# Tuning a minibinder against a DUF4156 domain-containing protein

The target is a DUF4156 domain-containing protein from a Deltaproteobacteria bacterium. Its site is a surface made mostly of β-strands, across which a 93-residue minibinder lays two helices. The structures and binding effects here are model predictions, so experiments could show something different.

Target sequence: MRRLVLFTMLACASVPAVAPDRLAAMHQAKDDEAMRTCTMLGRFVGSSTQPGEKGLTQARDEARAKVAATGATDFVYDSESVMPDVITVAANAYDCRGAEK

Starting binder sequence: SSRERERIRRELEALQRRAHLDLIAVSKAGDPVDPLTRSLQDVLLRNISTIQEALEKVERGELVPGRRTIRRIDFEQLVLASPVLRVVLAALQ

Modelled complex:
């Protein structure tokens, strides 16, 4: 008797695994104005359902990991929003390798 | 009044929660390099910030007669003013 195991794509989209060295090597810029000459790669959102500082850290880490997965050299945290049951952090990713200054 | 302030606070928090969930959904489904995705994120982030300012005013008791009172309808107009946003969010279901 043949058994068809329906192993669907239950793999939810998750934070990409990023080498710790790449995370540490990314430069957090002061603001988006400093990145004017860089190429913007996109805006990435991290989130957490845990409250307080732990949740904020988790949201920041998720956003930063998503940025690092793009190969960005620099990033700026654009906003942080905290509610009792959800925290979101947005980060803007930049590639500054083409900016020779 | 205290009761009216509490009702307005609950409505603002519900609108803000909706905007957070929409932001997460748009960011998960949208192409991060697509200008449309970024435009939707910008609108949602501005809405979240506006609602937060309104919540702070409510907490300070600054619902002033003769000034525009923040209402659920006003925030629904801001969040749902874009037919494109509603289509994108519906497609995420």
């Amino acid at each position: 008797m043949r058994r068809l195991v329906l192993f669907t794509m239950l793999a939810c989209a998750s934070v990409p695994a990023v080498a710790p060295d790449r995370l540490a090597a990314m430069h957090q810029a002061k603001d988006d104005e400093a990145m004017r000459t860089c190429t913007m790669l996109g805006r990435f959102v991290g989130s957490s359902t845990q409250p307080g500082e732990k949740g904020l850290t988790q949201a920041r880490d998720e956003a930063r990991a998503k940025v690092a997965a793009t190969g960005a050299t620099d990033f700026v945290y654009d906003s942080e929003s905290v509610m009792p049951d959800v925290i979101t952090v947005a980060a803007n990713a930049y590639d500054c390798r083409g900016a020779e200054k | 009044s205290s009761r009216e302030r509490e009702r307005i606070r609950r409505e603002l928090e519900a609108l803000q929660r909706r905007a957070h969930l929409d932001l997460i959904a748009v960011s998960k489904a949208g192409d991060p390099v697509d200008p449309l995705t970024r435009s939707l994120q910008d609108v949602l982030l501005r809405n979240i910030s506006t609602i937060q300012e309104a919540l702070e005013k409510v907490e300070r008791g600054e619902l002033v007669p003769g000034r525009r009172t923040i209402r659920r309808i006003d925030f629904e107009q801001l969040v749902l003013a874009s037919p494109v946003l509603r289509v994108v969010l519906a497609a995420l279901q």

The binder's first helix runs past target M83, T88 and V45, while its second lies over target M40 and R43. All mutations are in the binder. Each design is built from and compared with the best design so far, initially the starting sequence.

## The two helices across the strands

With Q41V and L45Y, the binder is predicted to bind more weakly. Both original helix 2 residues lie against target R43: Q41 also hydrogen-bonds to its backbone, and L45 reaches target A90. Valine's side chain cannot make that bond, and tyrosine may be too bulky, but the variant has no reliable pose to confirm either idea.

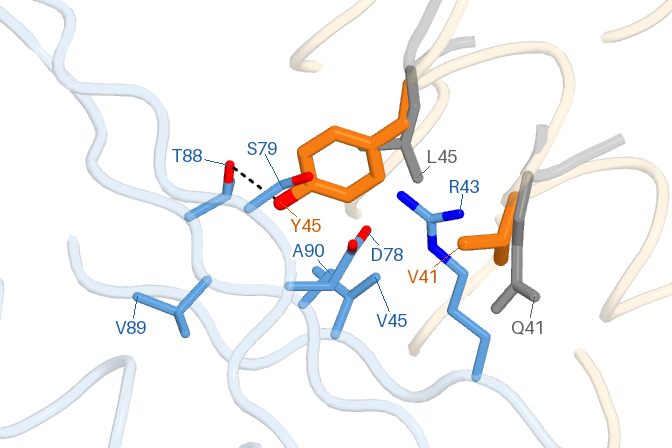
L45Y and Q41V near target R43, V45 and A90, with old side chains in gray, new ones in orange and target residues in blue. Throughout, dashed lines are the polar contacts of just the one model drawn; some don't hold up in repeat predictions, and the text doesn't count them.

Combining Q16V, P32I, Q41M and L45W gives a design predicted to bind much more weakly. It changes the same pair, plus Q16, which rests on target M83, and loop residue P32, which meets target F44. Its placement is uncertain, and no single mutation can be blamed.

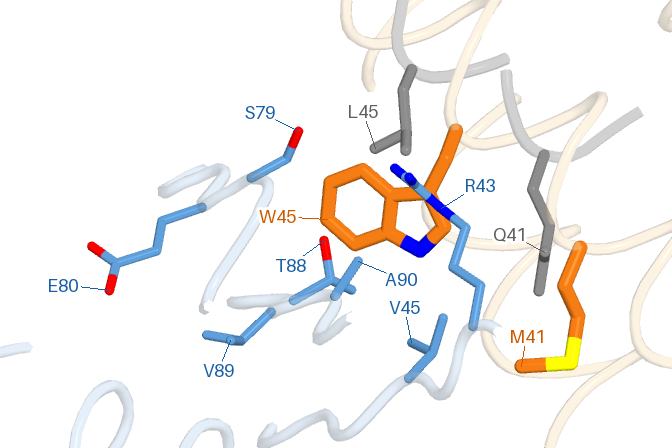
L45W and Q41M beside target R43, V45 and A90.

The I24S and I48Y design is also predicted to bind much more weakly. In helix 1, I24 sits against target S47 and T88, while I48 in helix 2 only grazes target S81. The new contacts are unclear, but serine probably gives up nonpolar packing, and tyrosine may crowd the interface.

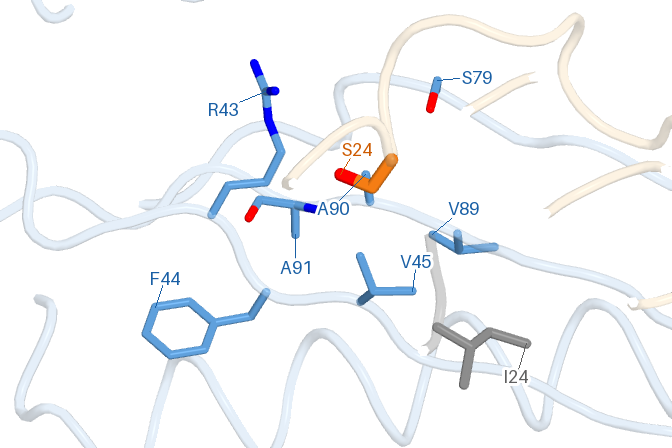
I24S, overlaid on the earlier pose, with target F44, V45 and V89.

L23F with R38Y is predicted to bind far more weakly. Binder L23 covers target V45, and binder R38 leans on target M40. Rigid rings may fit these spots less well than the original side chains, though the variant cannot be placed with confidence.

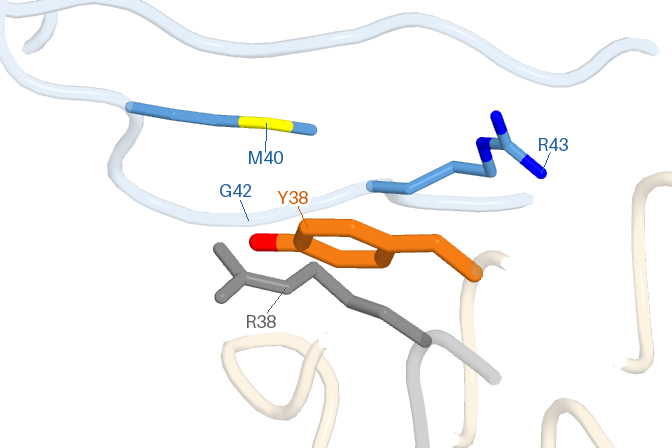
R38Y near target M40, G42 and R43.

A design carrying Q16L and Q41F is predicted to bind more weakly. The two glutamines meet target M83 and R43, respectively, and where their replacements settle is uncertain. Phenylalanine cannot reproduce Q41's hydrogen bond to the target backbone, which is one plausible cost.

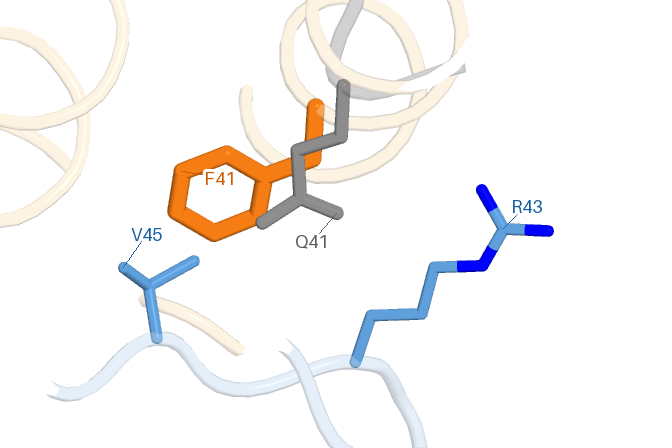
Q41F beside target R43 and V45.

After L23N, P32S, Q41N and L45S, the binder is predicted to bind much more weakly. The original residues cover target V45, F44, R43 and A90. No dependable pose emerges, but small polar replacements would be expected to bury less of that surface.

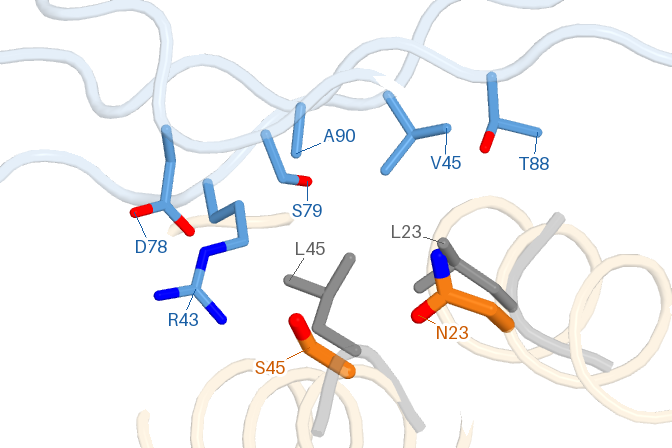
L45S and L23N, overlaid on the earlier pose, near target R43, V45 and A90.

H20S plus L45W is predicted to bind more weakly. Binder H20 hydrogen-bonds to target S81 and nestles among target M83, V86 and T88. Serine probably cannot fill that space, and tryptophan may overfill the leucine's spot by target R43, although the new arrangement is unresolved.

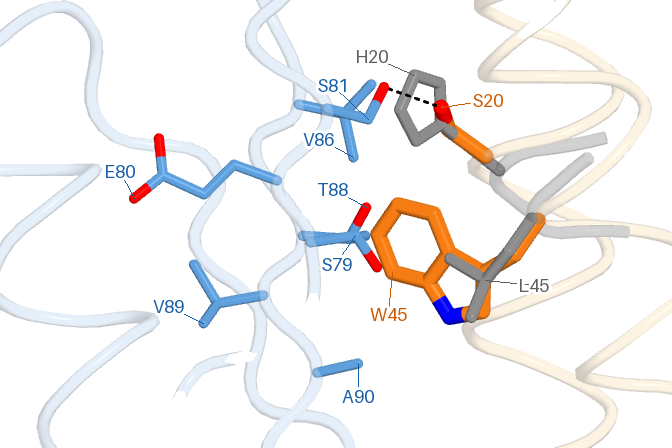
L45W and H20S with target S81, V86, T88 and A90.

Together, R17L, D42N, L45K and I48K yield a binder predicted to bind far more weakly. They remove the charges behind two salt bridges, binder R17 to target D85 and binder D42 to target R43. K45 might also repel that arginine, and K48 adds charge where isoleucine brushed target S81. Without a trustworthy pose, these explanations remain inferences.

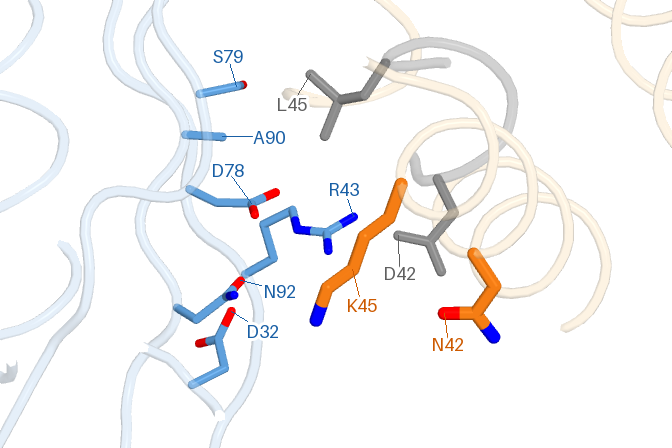
L45K and D42N, overlaid on the earlier pose, near target R43, D78 and A90.

The pair L23Q and Q41S is predicted to bind much more weakly. Glutamine is likely a poorer partner than leucine for nonpolar target V45, and serine may not reach the backbone of target R43. The new geometry is again uncertain, and the starting sequence remains the best design so far.

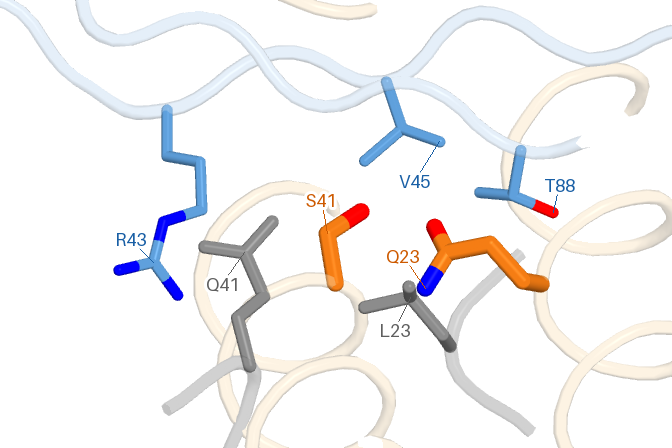
L23Q and Q41S near target R43, V45 and T88.

## Around target S81, M83 and T88

With Q16L and Q52H, the design is predicted to bind much more tightly. L16 keeps the contact with target M83, now pairing a nonpolar side chain with methionine. In helix 2, H52 hydrogen-bonds to target S81, where Q52 had no lasting contact. Either change could contribute, and both carry forward. Q16L's presence here also casts suspicion on Q41F in their earlier pairing.

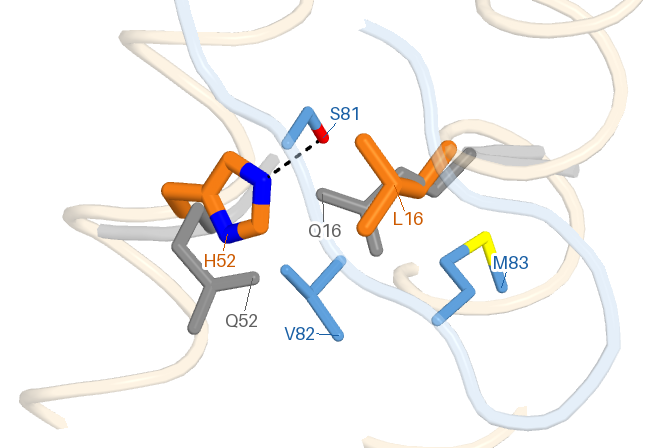
Q16L and Q52H beside target S81, V82 and M83.

Adding E13D and L16E produces a design predicted to bind much more weakly. Binder position 13 still just skims target M83, and E16 still lies against it. Binder H20 gains a hydrogen bond to target T88, but H52 loses its bond to target S81. That loss and the cost of placing a carboxylate against methionine are both plausible causes.

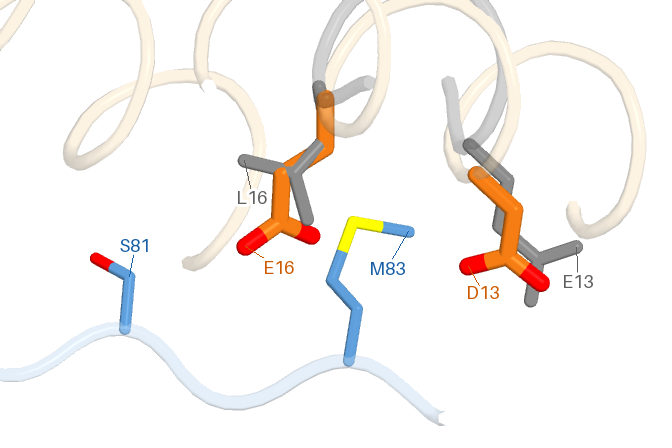
L16E and E13D near target S81 and M83.

E6R with the reversion H52Q is predicted to bind far more weakly. Binder position 6 has no stable target contact either way, and this time Q52 keeps the hydrogen bond to target S81. The contacts do not explain the drop, which hints that histidine matters but leaves E6R as a possible cause.

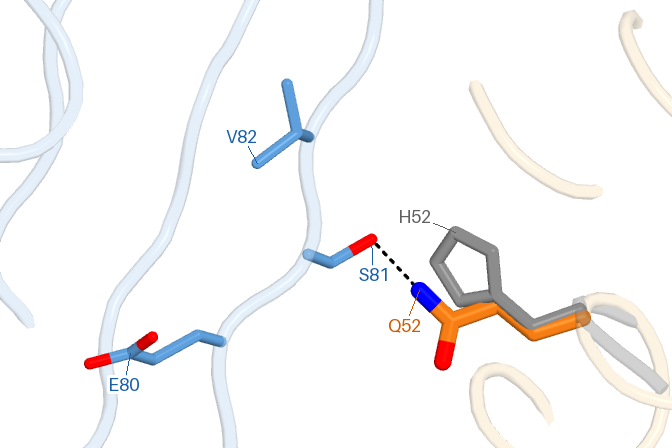
H52Q beside target E80, S81 and V82.

The L16A and D42E design is predicted to bind much more weakly. A16 still touches target M83, and E42 preserves the salt bridge with target R43. Alanine may cover the methionine less fully, or the longer acid may fit less comfortably.

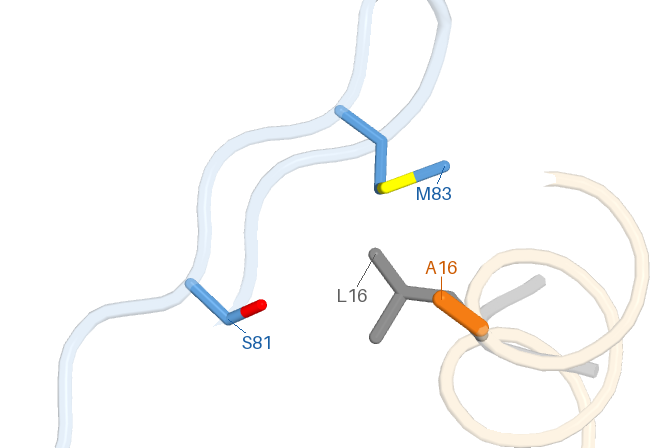
L16A near target S81 and M83.

With I24L and I48A, the binder is predicted to bind far more weakly. Its position on the target becomes uncertain. Isoleucine's branching at position 24 may suit target S47 and T88, or I48 may matter more than its faint contact with target S81 suggests.

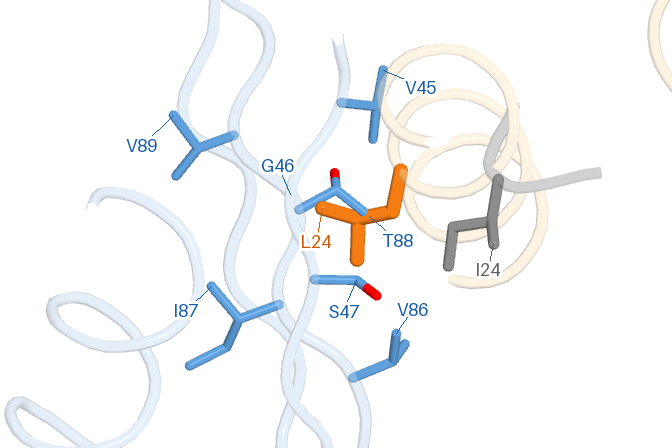
I24L, overlaid on the earlier pose, with target S47, V86 and T88.

## The rim of the site and the supporting helices

L21Y together with E62D is predicted to bind more tightly. In helix 1, L21 had no consistent target contact, whereas the larger Y21 reaches target V86. Binder loop position 62 stays out of the interface before and after. The new aromatic contact is the likelier explanation, though it is not tested alone, and both mutations are kept.

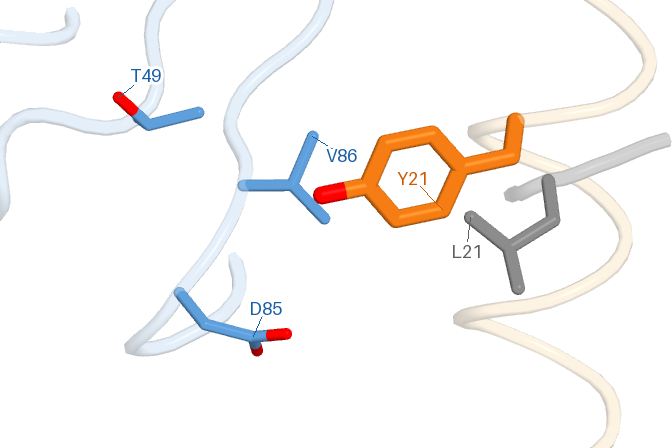
L21Y near target T49, D85 and V86, with the old binder overlaid on the new pose.

A design adding A14D, L15S, K28E and V88I is predicted to bind more tightly. None of the original residues steadily engages the target, and among the replacements only E28 in helix 1 does. It forms a salt bridge with target K66 while sitting near the like-charged target E62. The attraction may outweigh the repulsion, although the other mutations could act through the binder's fold. All four join the best design so far.

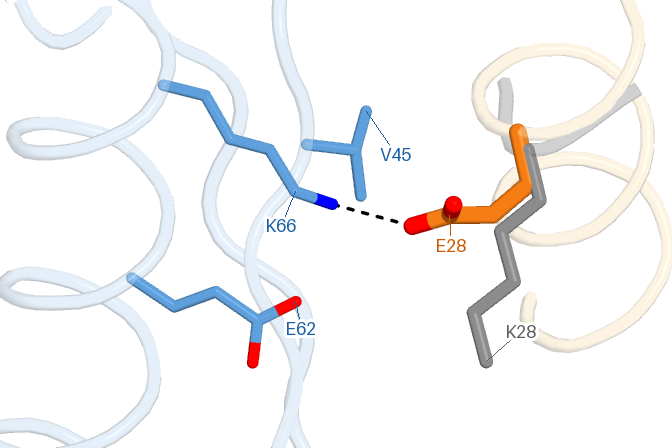
K28E with target V45, E62 and K66.

The combination of E28D, V33Y, D42E and L45A is predicted to bind much more weakly. D28 and E42 keep their charges but lose the salt bridges to target K66 and R43. A45 only brushes target R43 and S79, giving up leucine's packing. Loop residue Y33 makes marginal contacts, much as valine did, and a new contact between binder R38 and target G42 apparently cannot compensate.

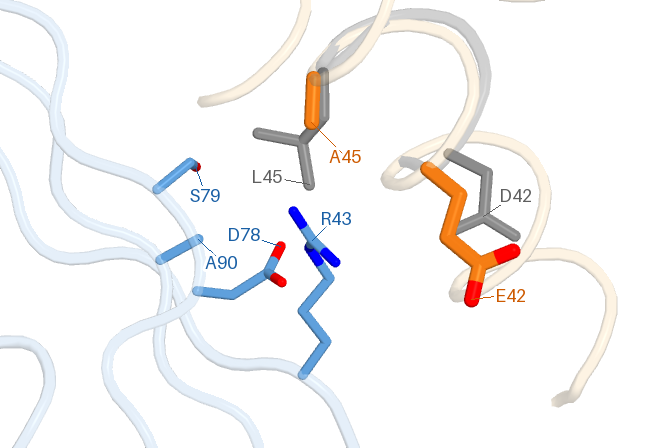
L45A and D42E near target R43, S79 and A90.

With Q77E and L78D in helix 3, the design is predicted to bind far more weakly. Neither original residue has a persistent target contact, and the variant has no reliable pose, so contacts offer no explanation. Adjacent acids, one replacing a leucine, might destabilize the fold supporting the interface.

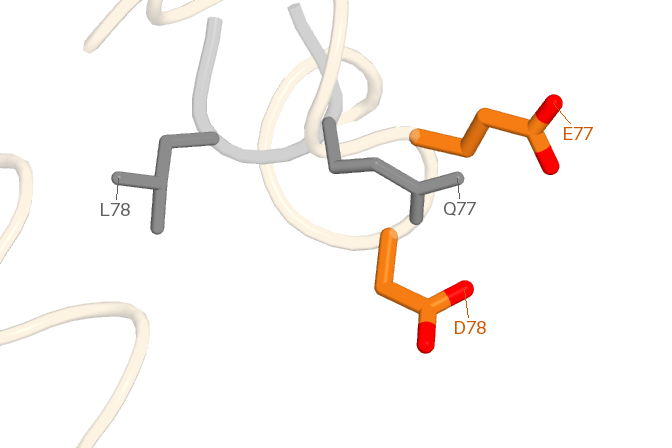
Q77E and L78D, with no target residue close enough to be drawn.

## What this target wants from a binder

The best design overall carries A14D, L15S, Q16L, L21Y, K28E, Q52H, E62D and V88I. It is predicted to bind much more tightly than the starting sequence, and its interface is modelled with confidence.

Final binder sequence: SSRERERIRRELEDSLRRAHYDLIAVSEAGDPVDPLTRSLQDVLLRNISTIHEALEKVERGDLVPGRRTIRRIDFEQLVLASPVLRVILAALQ

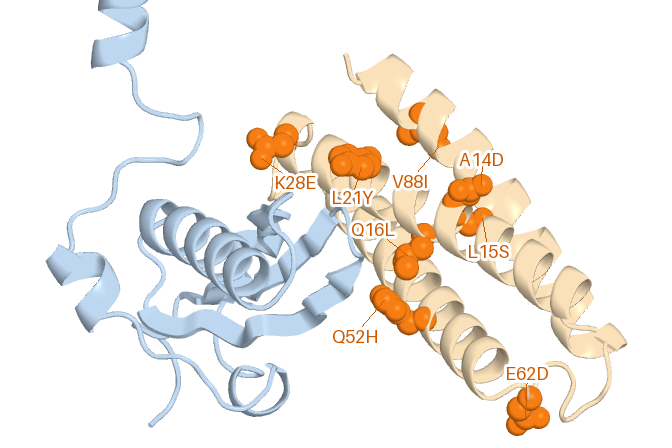
The final complex, with the target in pale blue, the binder in pale orange and side chains that differ from the start as orange spheres.

On helix 1, the predictions favor nonpolar side chains that match the strands: L16 on target M83, Y21 on target V86, L23 and its small polar neighbor S27 on target V45, and I24 on target S47 and T88. Histidines at binder positions 20 and 52 both hydrogen-bond to target S81. Salt bridges flank this patch, from R17 to target D85 and from E28 to target K66.

Around target R43, they favor a glutamine at binder position 41 to bond with the backbone, an aspartate at 42 to pair with the charge, and a leucine at 45 for packing. Binder P32 and R38 extend the footprint onto target F44 and M40.

The predictions argue against aromatic or polar replacements for L23 and L45, a small or charged residue at 16, substitutions at 24, 41 or 48, and paired acids at 77 and 78. Even swaps that preserve charge can cost a salt bridge. Because every design changes several residues, these preferences are inferred from combinations and are best supported where a pattern recurs, as at binder positions 41 and 45.